# Mutations in a minibinder against a flagellar protein

Target, a flagellar protein: MARKFMNAQPQVKCEYMTPMEVVMSYQALLEHSNQMLANVRNEDWDALIETEVNYVREVERLSQHEPHVQLDDDQQLQKLQLLHKIMDQDREIRERLIARRAKLEETLLSMQKKQKLEHSYRN

Starting minibinder: SISIEALKFPGEFISIVPEYLYLLEKEGRMLSDEQKEAINELIEAYEEFADALEEAIDALMNDPEDIKELEEKAEEVIEALKKAKEAL

This is the structural model for those sequences.
């Protein structure tokens, strides 16, 4: 029985991506960002935490490979357009997280006031 | 050109802020003044970084140039992230 190839990928060096694969990786980042935006719009905070892992993993993968890759002018423009969209979505994600913080703080402050009144009456 | 390193901060912001909000909701505790200050500094530093990154993207789409200001703002985010992680 032949051993399952851990390296069944022919000619794989983890440090190599083609220019097309770099652009596709930025597309994948946009897809993860789309999912995170859907999570925050639906107020599904557990799902947001899980989706973030995929985004961070892809950023780390690109970080390892991108410095060794030269994009042509069209690919460079594609990358910048994808980055622009990612940053637009990032802005809405941030705004919704900040709004979530404010709502949680308001709720906790209300709970503290009720707890404080209950303790005052006991004393 | 703009390096993927610039997108590490969106990833780290999304990692830290949602996790602390999750814990806040589940444990029902208000942040201390120090924790609030650290989170506020992170938010402010990241807002400035994100604005600089968007400007750099626009500039490179029209006229590729040095992104030194973006690198300076990135260092500010790194410091704010460290403070926020230590406070939480």
């Amino acid at each position: 029985m032949a051993r399952k190839f851990m390296n069944a990928q022919p000619q794989v060096k983890c440090e190599y991506m083609t220019p097309m694969e770099v652009v596709m990786s930025y597309q994948a980042l946009l897809e993860h960002s789309n999912q995170m935006l859907a999570n925050v719009r639906n107020e599904d905070w557990d799902a947001l935490i899980e989706t973030e892992v995929n985004y961070v993993r892809e950023v780390e993968r690109l970080s390892q490979h991108e410095p060794h890759v030269q994009l042509d002018d069209d690919q460079q423009l594609q990358k910048l357009q994808l980055l622009h969209k990612i940053m637009d979505q990032d802005r809405e994600i941030r705004e919704r997280l900040i709004a979530r913080r404010a709502k949680l703080e308001e709720t906790l402050l209300s709970m503290q006031k009720k707890q404080k009144l209950e303790h005052s009456y006991r004393n | 050109s703009i390096s993927i390193e610039a997108l590490k901060f969106p990833g780290e912001f999304i990692s830290i802020v949602p996790e602390y909000l999750y814990l806040l909701e589940k444990e029902g505790r208000m942040l201390s003044d120090e924790q609030k200050e650290a989170i506020n500094e992170l938010i402010e530093a990241y807002e400035e970084f994100a604005d600089a990154l968007e400007e750099a993207i626009d500039a490179l789409m029209n006229d590729p140039e040095d992104i030194k200001e973006l690198e300076e703002k990135a260092e500010e985010v790194i410091e704010a992230l460290k403070k926020a992680k230590e406070a939480l």

All structures and outcomes described here were predicted by computation, and none was measured in an experiment.

1. G11E and E25K, both in the binder's first helix, sent computed binding sharply down. Gly11 had lain close to target Glu52, Tyr55 and Val56, while Glu25 had formed a salt bridge with target Arg100. The variant could not be placed reliably on the target. Each mutation may have brought like charges together, though their effects could not be separated.

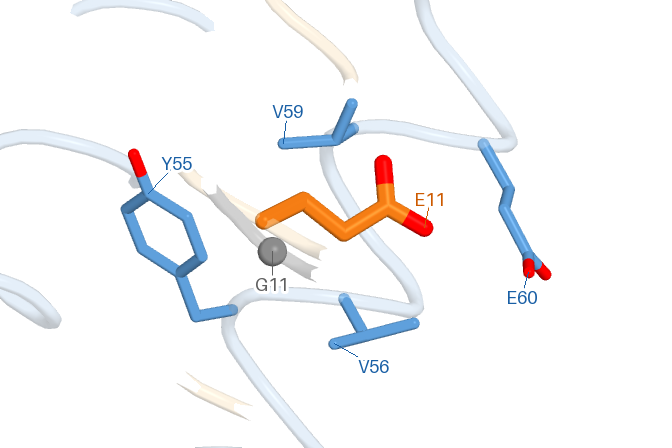
G11E near target Tyr55, Val56, Val59 and Glu60, with the old side chain gray, the new one orange and target residues blue. The close-ups each come from a single predicted structure, whose polar contacts are dashed; the text goes by what most predictions agree on, which may be fewer bonds.

2. With Y20R and E25V in the first helix, the design was far less likely to bind, by the model. Binder Tyr20 had hydrogen-bonded to target Arg101, and Glu25 had paired with neighboring Arg100. No dependable binding arrangement emerged. Adding a positive charge and removing a negative one beside these arginines was plausibly unfavorable.

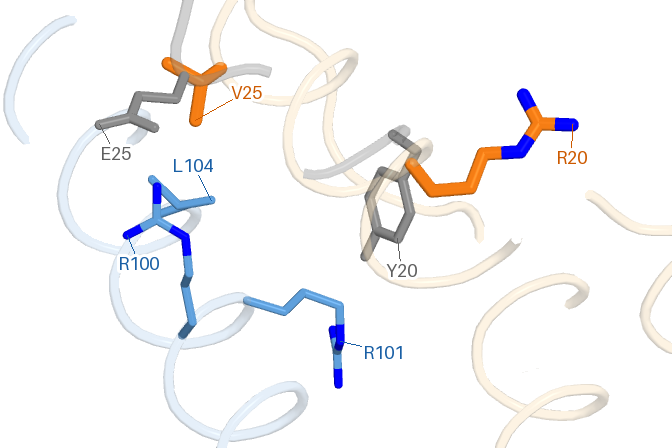
Y20R and E25V with target Arg100, Arg101 and Leu104.

3. G28A, in the loop after the first helix, gave a much poorer predicted binder. Both glycine and alanine only grazed target Leu108, so local contacts did not explain the result. Farther away, the binder lost backbone hydrogen bonds to target Lys79 and Glu66. Glycine can adopt backbone angles that alanine disfavors, and the loop may have needed that freedom.

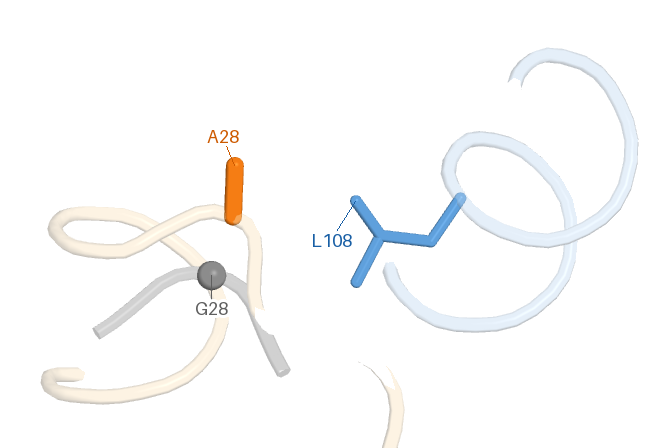
G28A beside target Leu108.

4. The design combining F13N and I14K in the first helix with E54F in the second was greatly inferior by the score. Binder Phe13 had rested on target Arg94, Ile14 had nestled among Met36, Glu52 and Ile93, and Glu54 had paired with Arg91. The modelled complex was too uncertain to supply new contacts. Placing lysine in a largely hydrophobic site was one possible cause.

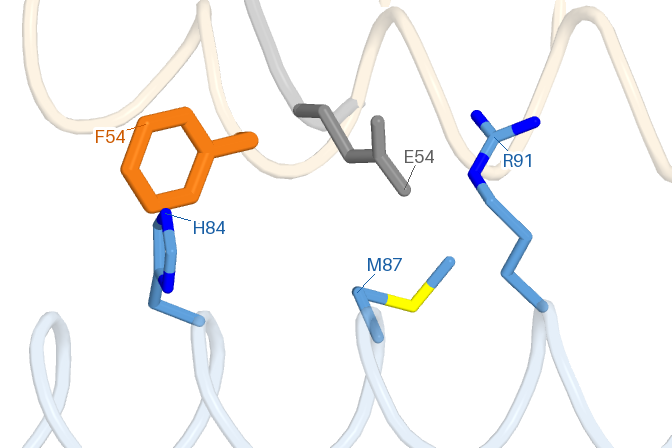
E54F, with the variant overlaid on the earlier design's pose, near target His84, Met87 and Arg91.

5. P18L, in the first helix, raised computed binding substantially and became the current lead. Proline had contacted target Leu48 and Leu97; leucine contacted Leu48 and Ile49. Binder Leu7, Pro10 and Ile14 also gained packing, although backbone hydrogen bonds near the N-terminus disappeared. Leucine probably suited the hydrophobic patch and, by restoring the backbone NH that proline lacks, may have regularized the helix.

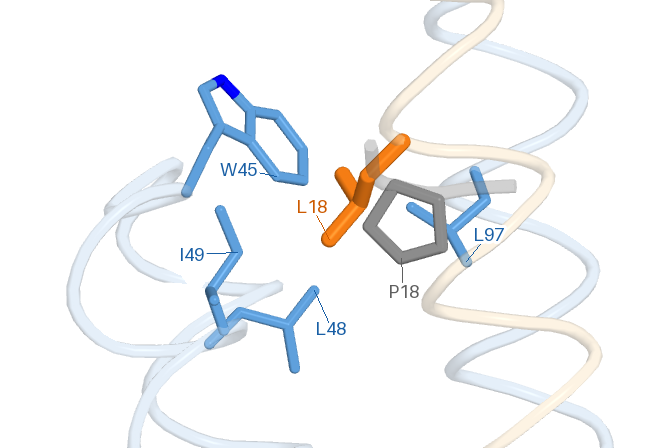
P18L among target Trp45, Leu48, Ile49 and Leu97.

6. Adding S15T and L21G to the first helix produced a design expected to be a far weaker binder than the current lead. Thr15 gained a hydrogen bond to target Glu52, which serine had only brushed. Leu21, however, had lain against target Arg100, Arg101 and Leu104, and glycine kept no stable contact there. The lost packing, together with glycine's low helix propensity, probably outweighed the new bond.

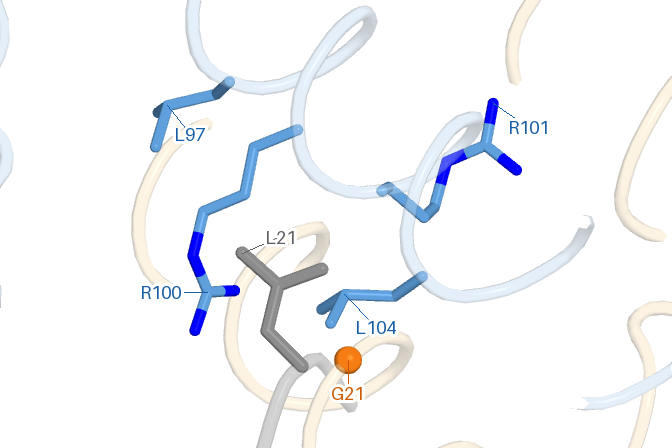
L21G with target Leu97, Arg100, Arg101 and Leu104.

7. Computed binding went down with L21Q and L24G in the first helix and A50E in the second. Gln21 retained only target Arg100 among leucine's partners, and Gly24 gave up close packing against Leu104, Glu105 and Leu108. Glu50 reached target Met87 and formed a salt bridge with Arg94, both barely within alanine's range. That gain apparently could not repay the loss of the binder's leucines.

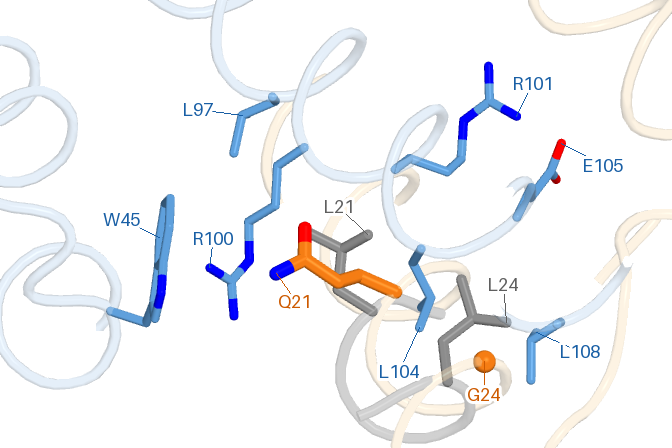
L21Q and L24G with target Trp45, Leu97, Arg100, Arg101, Leu104, Glu105 and Leu108.

8. K8R in the first helix and M61L in the loop after the second made a much poorer predicted binder. Arg8 traded lysine's packing against target Val59 and Glu60 for a salt bridge with Glu60. Leu61 kept target Leu77 but lost Leu80, which the unbranched methionine had reached. The binder's polar links from Asn40 to target Arg101 and from Asp51 to target Arg91 also vanished, so these conservative mutations may have disturbed the wider fit.

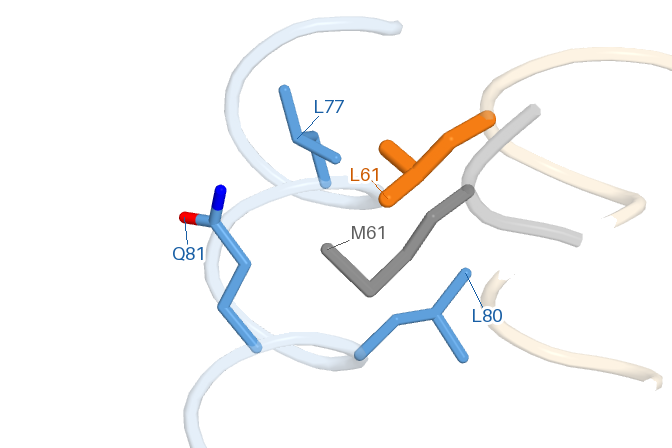
M61L near target Leu77, Leu80 and Gln81.

9. L53F in the second helix and L60G in the following loop yielded a design superior by the score, and both were carried forward. Phe53 lay against target Met87, as leucine had, while Gly60 largely relinquished Leu80. The contacts offered no clear explanation. An aromatic ring may have fitted the methionine better, or glycine may have eased the loop.

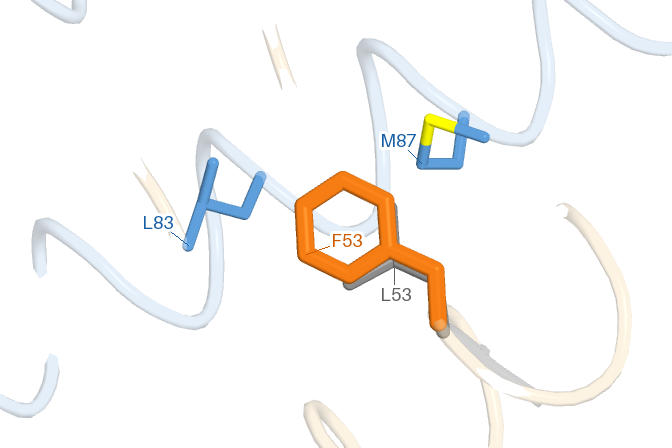
L53F with target Leu83 and Met87.

10. E25Y, in the first helix, left the design less likely to bind, by the model, than the current lead. Tyrosine preserved the contact with target Leu104 but could not reproduce glutamate's salt bridge with Arg100. The ring apparently offered nothing in exchange for that charge pair.

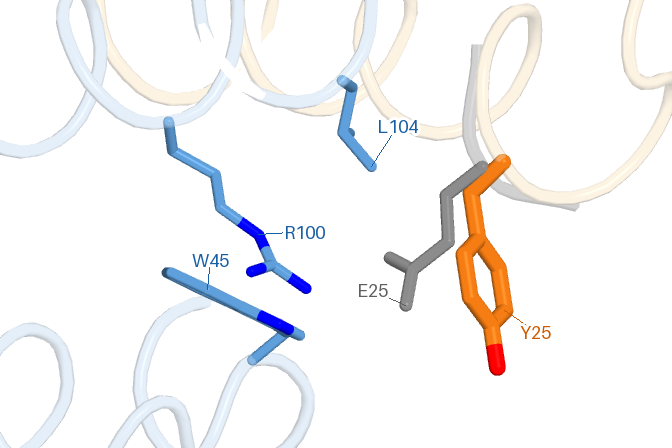
E25Y near target Trp45, Arg100 and Leu104.

11. A design with L7N and L24E in the first helix and D58K in the second was expected to be a weaker binder. Asn7 hydrogen-bonded to target Tyr26 but lost leucine's packing against Leu83 and its backbone bond to Tyr55. Glu24 still met target Leu104 and Leu108, but put its charge beside Glu105. Lys58 lost aspartate's faint contact with target His84. Polar replacements probably suited both leucine sites poorly.

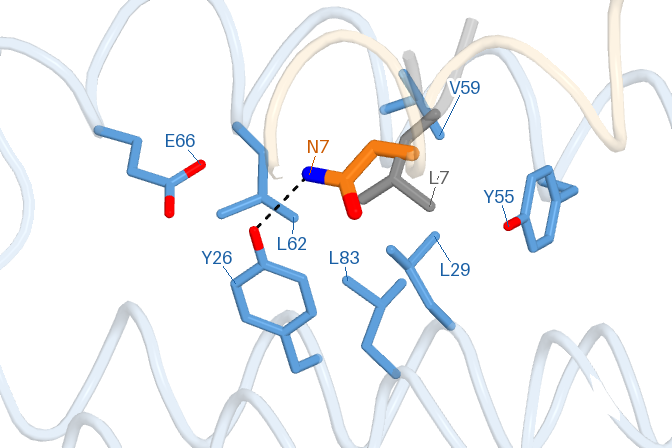
L7N among target Tyr26, Leu29, Tyr55, Val59, Leu62, Glu66 and Leu83.

12. L24A and E25D in the first helix, together with R29E in the adjoining loop, lowered computed binding. Ala24 kept target Leu104 but fell short of Glu105 and Leu108, and Asp25 made no salt bridge with Arg100 in this design. Binder position 29 remained at the fringe of target Leu108. The shorter side chains may have loosened this end of the interface.

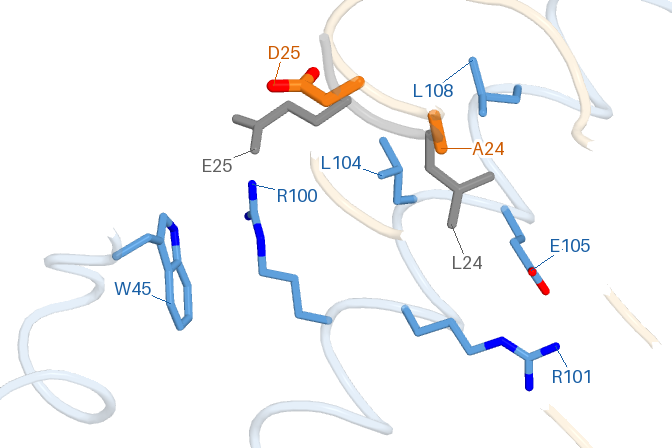
L24A and E25D with target Trp45, Arg100, Arg101, Leu104, Glu105 and Leu108.

13. I4L and L21R in the first helix, plus D51T in the second, proved inferior by the score. Leu4 shifted from target Tyr26, Leu62 and Ser63 to Glu66 and Pro67. Arg21 contacted target Trp45 and Leu104 but no longer Arg100 or Arg101, perhaps through charge repulsion. Thr51 lost aspartate's salt bridge with target Arg91. Any of these changes could have contributed.

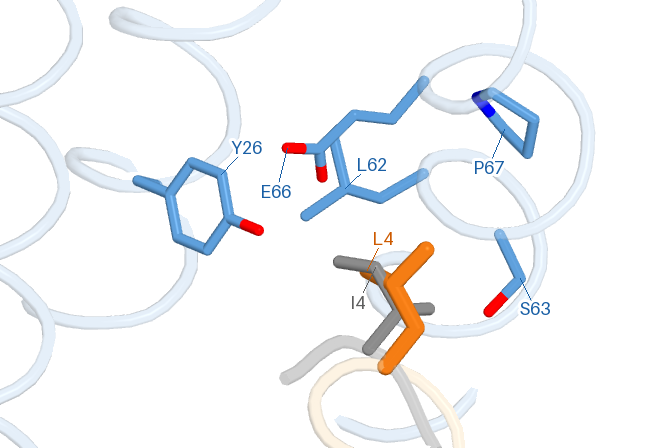
I4L with target Tyr26, Leu62, Ser63, Glu66 and Pro67.

14. E25D alone left computed binding essentially unchanged, and the current lead stood. Here the shorter acid, in the first helix, kept both the salt bridge with target Arg100 and the contact with Leu104. This suggested that the decline in design 12 had depended on L24A, R29E or the combination.

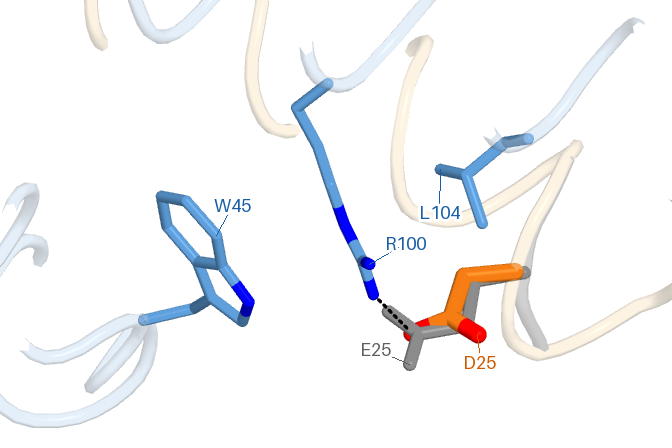
E25D beside target Trp45, Arg100 and Leu104.

15. P10I in the first helix, with Y46M and E54L in the second, gave a better predicted binder that became the current lead. Ile10 added target Tyr55 and Met87 to proline's contact with Asp90. Met46 stayed against target Arg94 but lost tyrosine's hydrogen bond to Asp90. Leu54 packed against target His84 and Met87, giving up a salt bridge with Arg91 while removing a like charge near Asp88. Broader hydrophobic contact and the removal of another helical proline may both have helped.

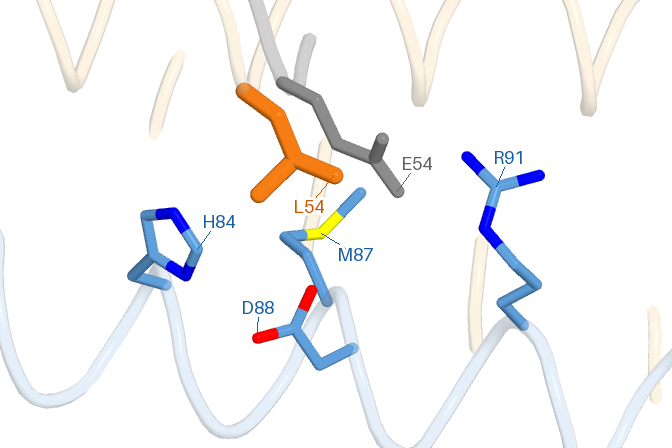
E54L with target His84, Met87, Asp88 and Arg91.

16. With G11Y and E25V in the first helix and K36D in the second, the design was about as likely to bind, by the model, and was not retained. Tyr11 filled the space over target Glu52, Tyr55, Val56 and Val59 and hydrogen-bonded to Glu60. Val25 lost the pairing with target Arg100, while Asp36 gained one with Arg101, albeit close to Glu105. Gains and losses apparently balanced, suggesting that neither bulk at position 11 nor valine at 25 alone explained the outcomes of designs 1 and 2.

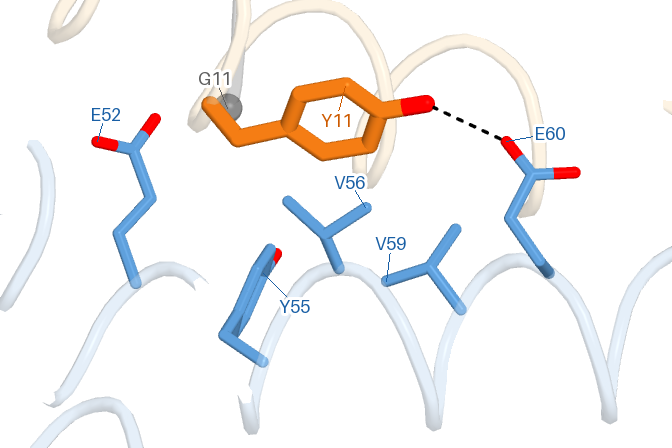
G11Y with target Glu52, Tyr55, Val56, Val59 and Glu60.

Design 15 was the best overall, carrying P10I, P18L, Y46M, L53F, E54L and L60G. Its interface was modelled with confidence, and it was expected to be a much stronger binder than the starting design.

Final sequence: SISIEALKFIGEFISIVLEYLYLLEKEGRMLSDEQKEAINELIEAMEEFADAFLEAIDAGMNDPEDIKELEEKAEEVIEALKKAKEAL

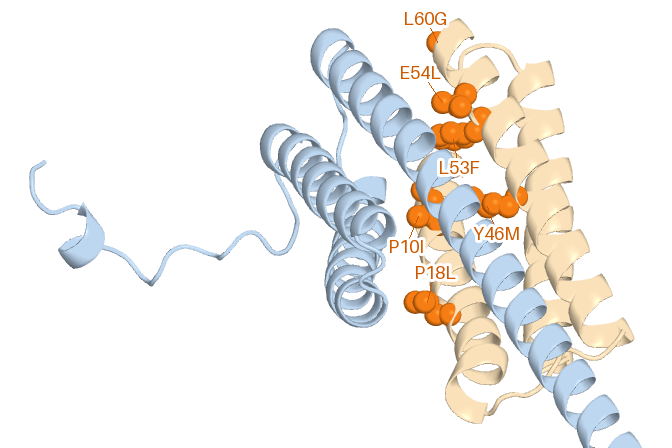
The final complex, with the target pale blue, the binder pale orange and side chains that differ from the start as orange spheres.

For this target, the predictions favored a long hydrophobic stripe on the binder's first helix. Ile4 and Leu7 covered the region of target Leu62, Tyr26 and Leu83; Ile10, Ile14 and Leu18 covered Tyr55, Met36, Leu48 and Ile49; and Leu21 and Leu24 covered Leu104 and Leu108. On the second helix, they favored a design with sizeable nonpolar side chains at 53 and 54, against target Leu83, His84 and Met87. An acid at binder position 25 suited target Arg100, though it was dispensable in one combination, and Asp51 paired with target Arg91. The predictions disfavored proline at 18, alanine in place of loop Gly28, and designs that put small or polar residues into the stripe or positive charge beside target Arg100 and Arg101.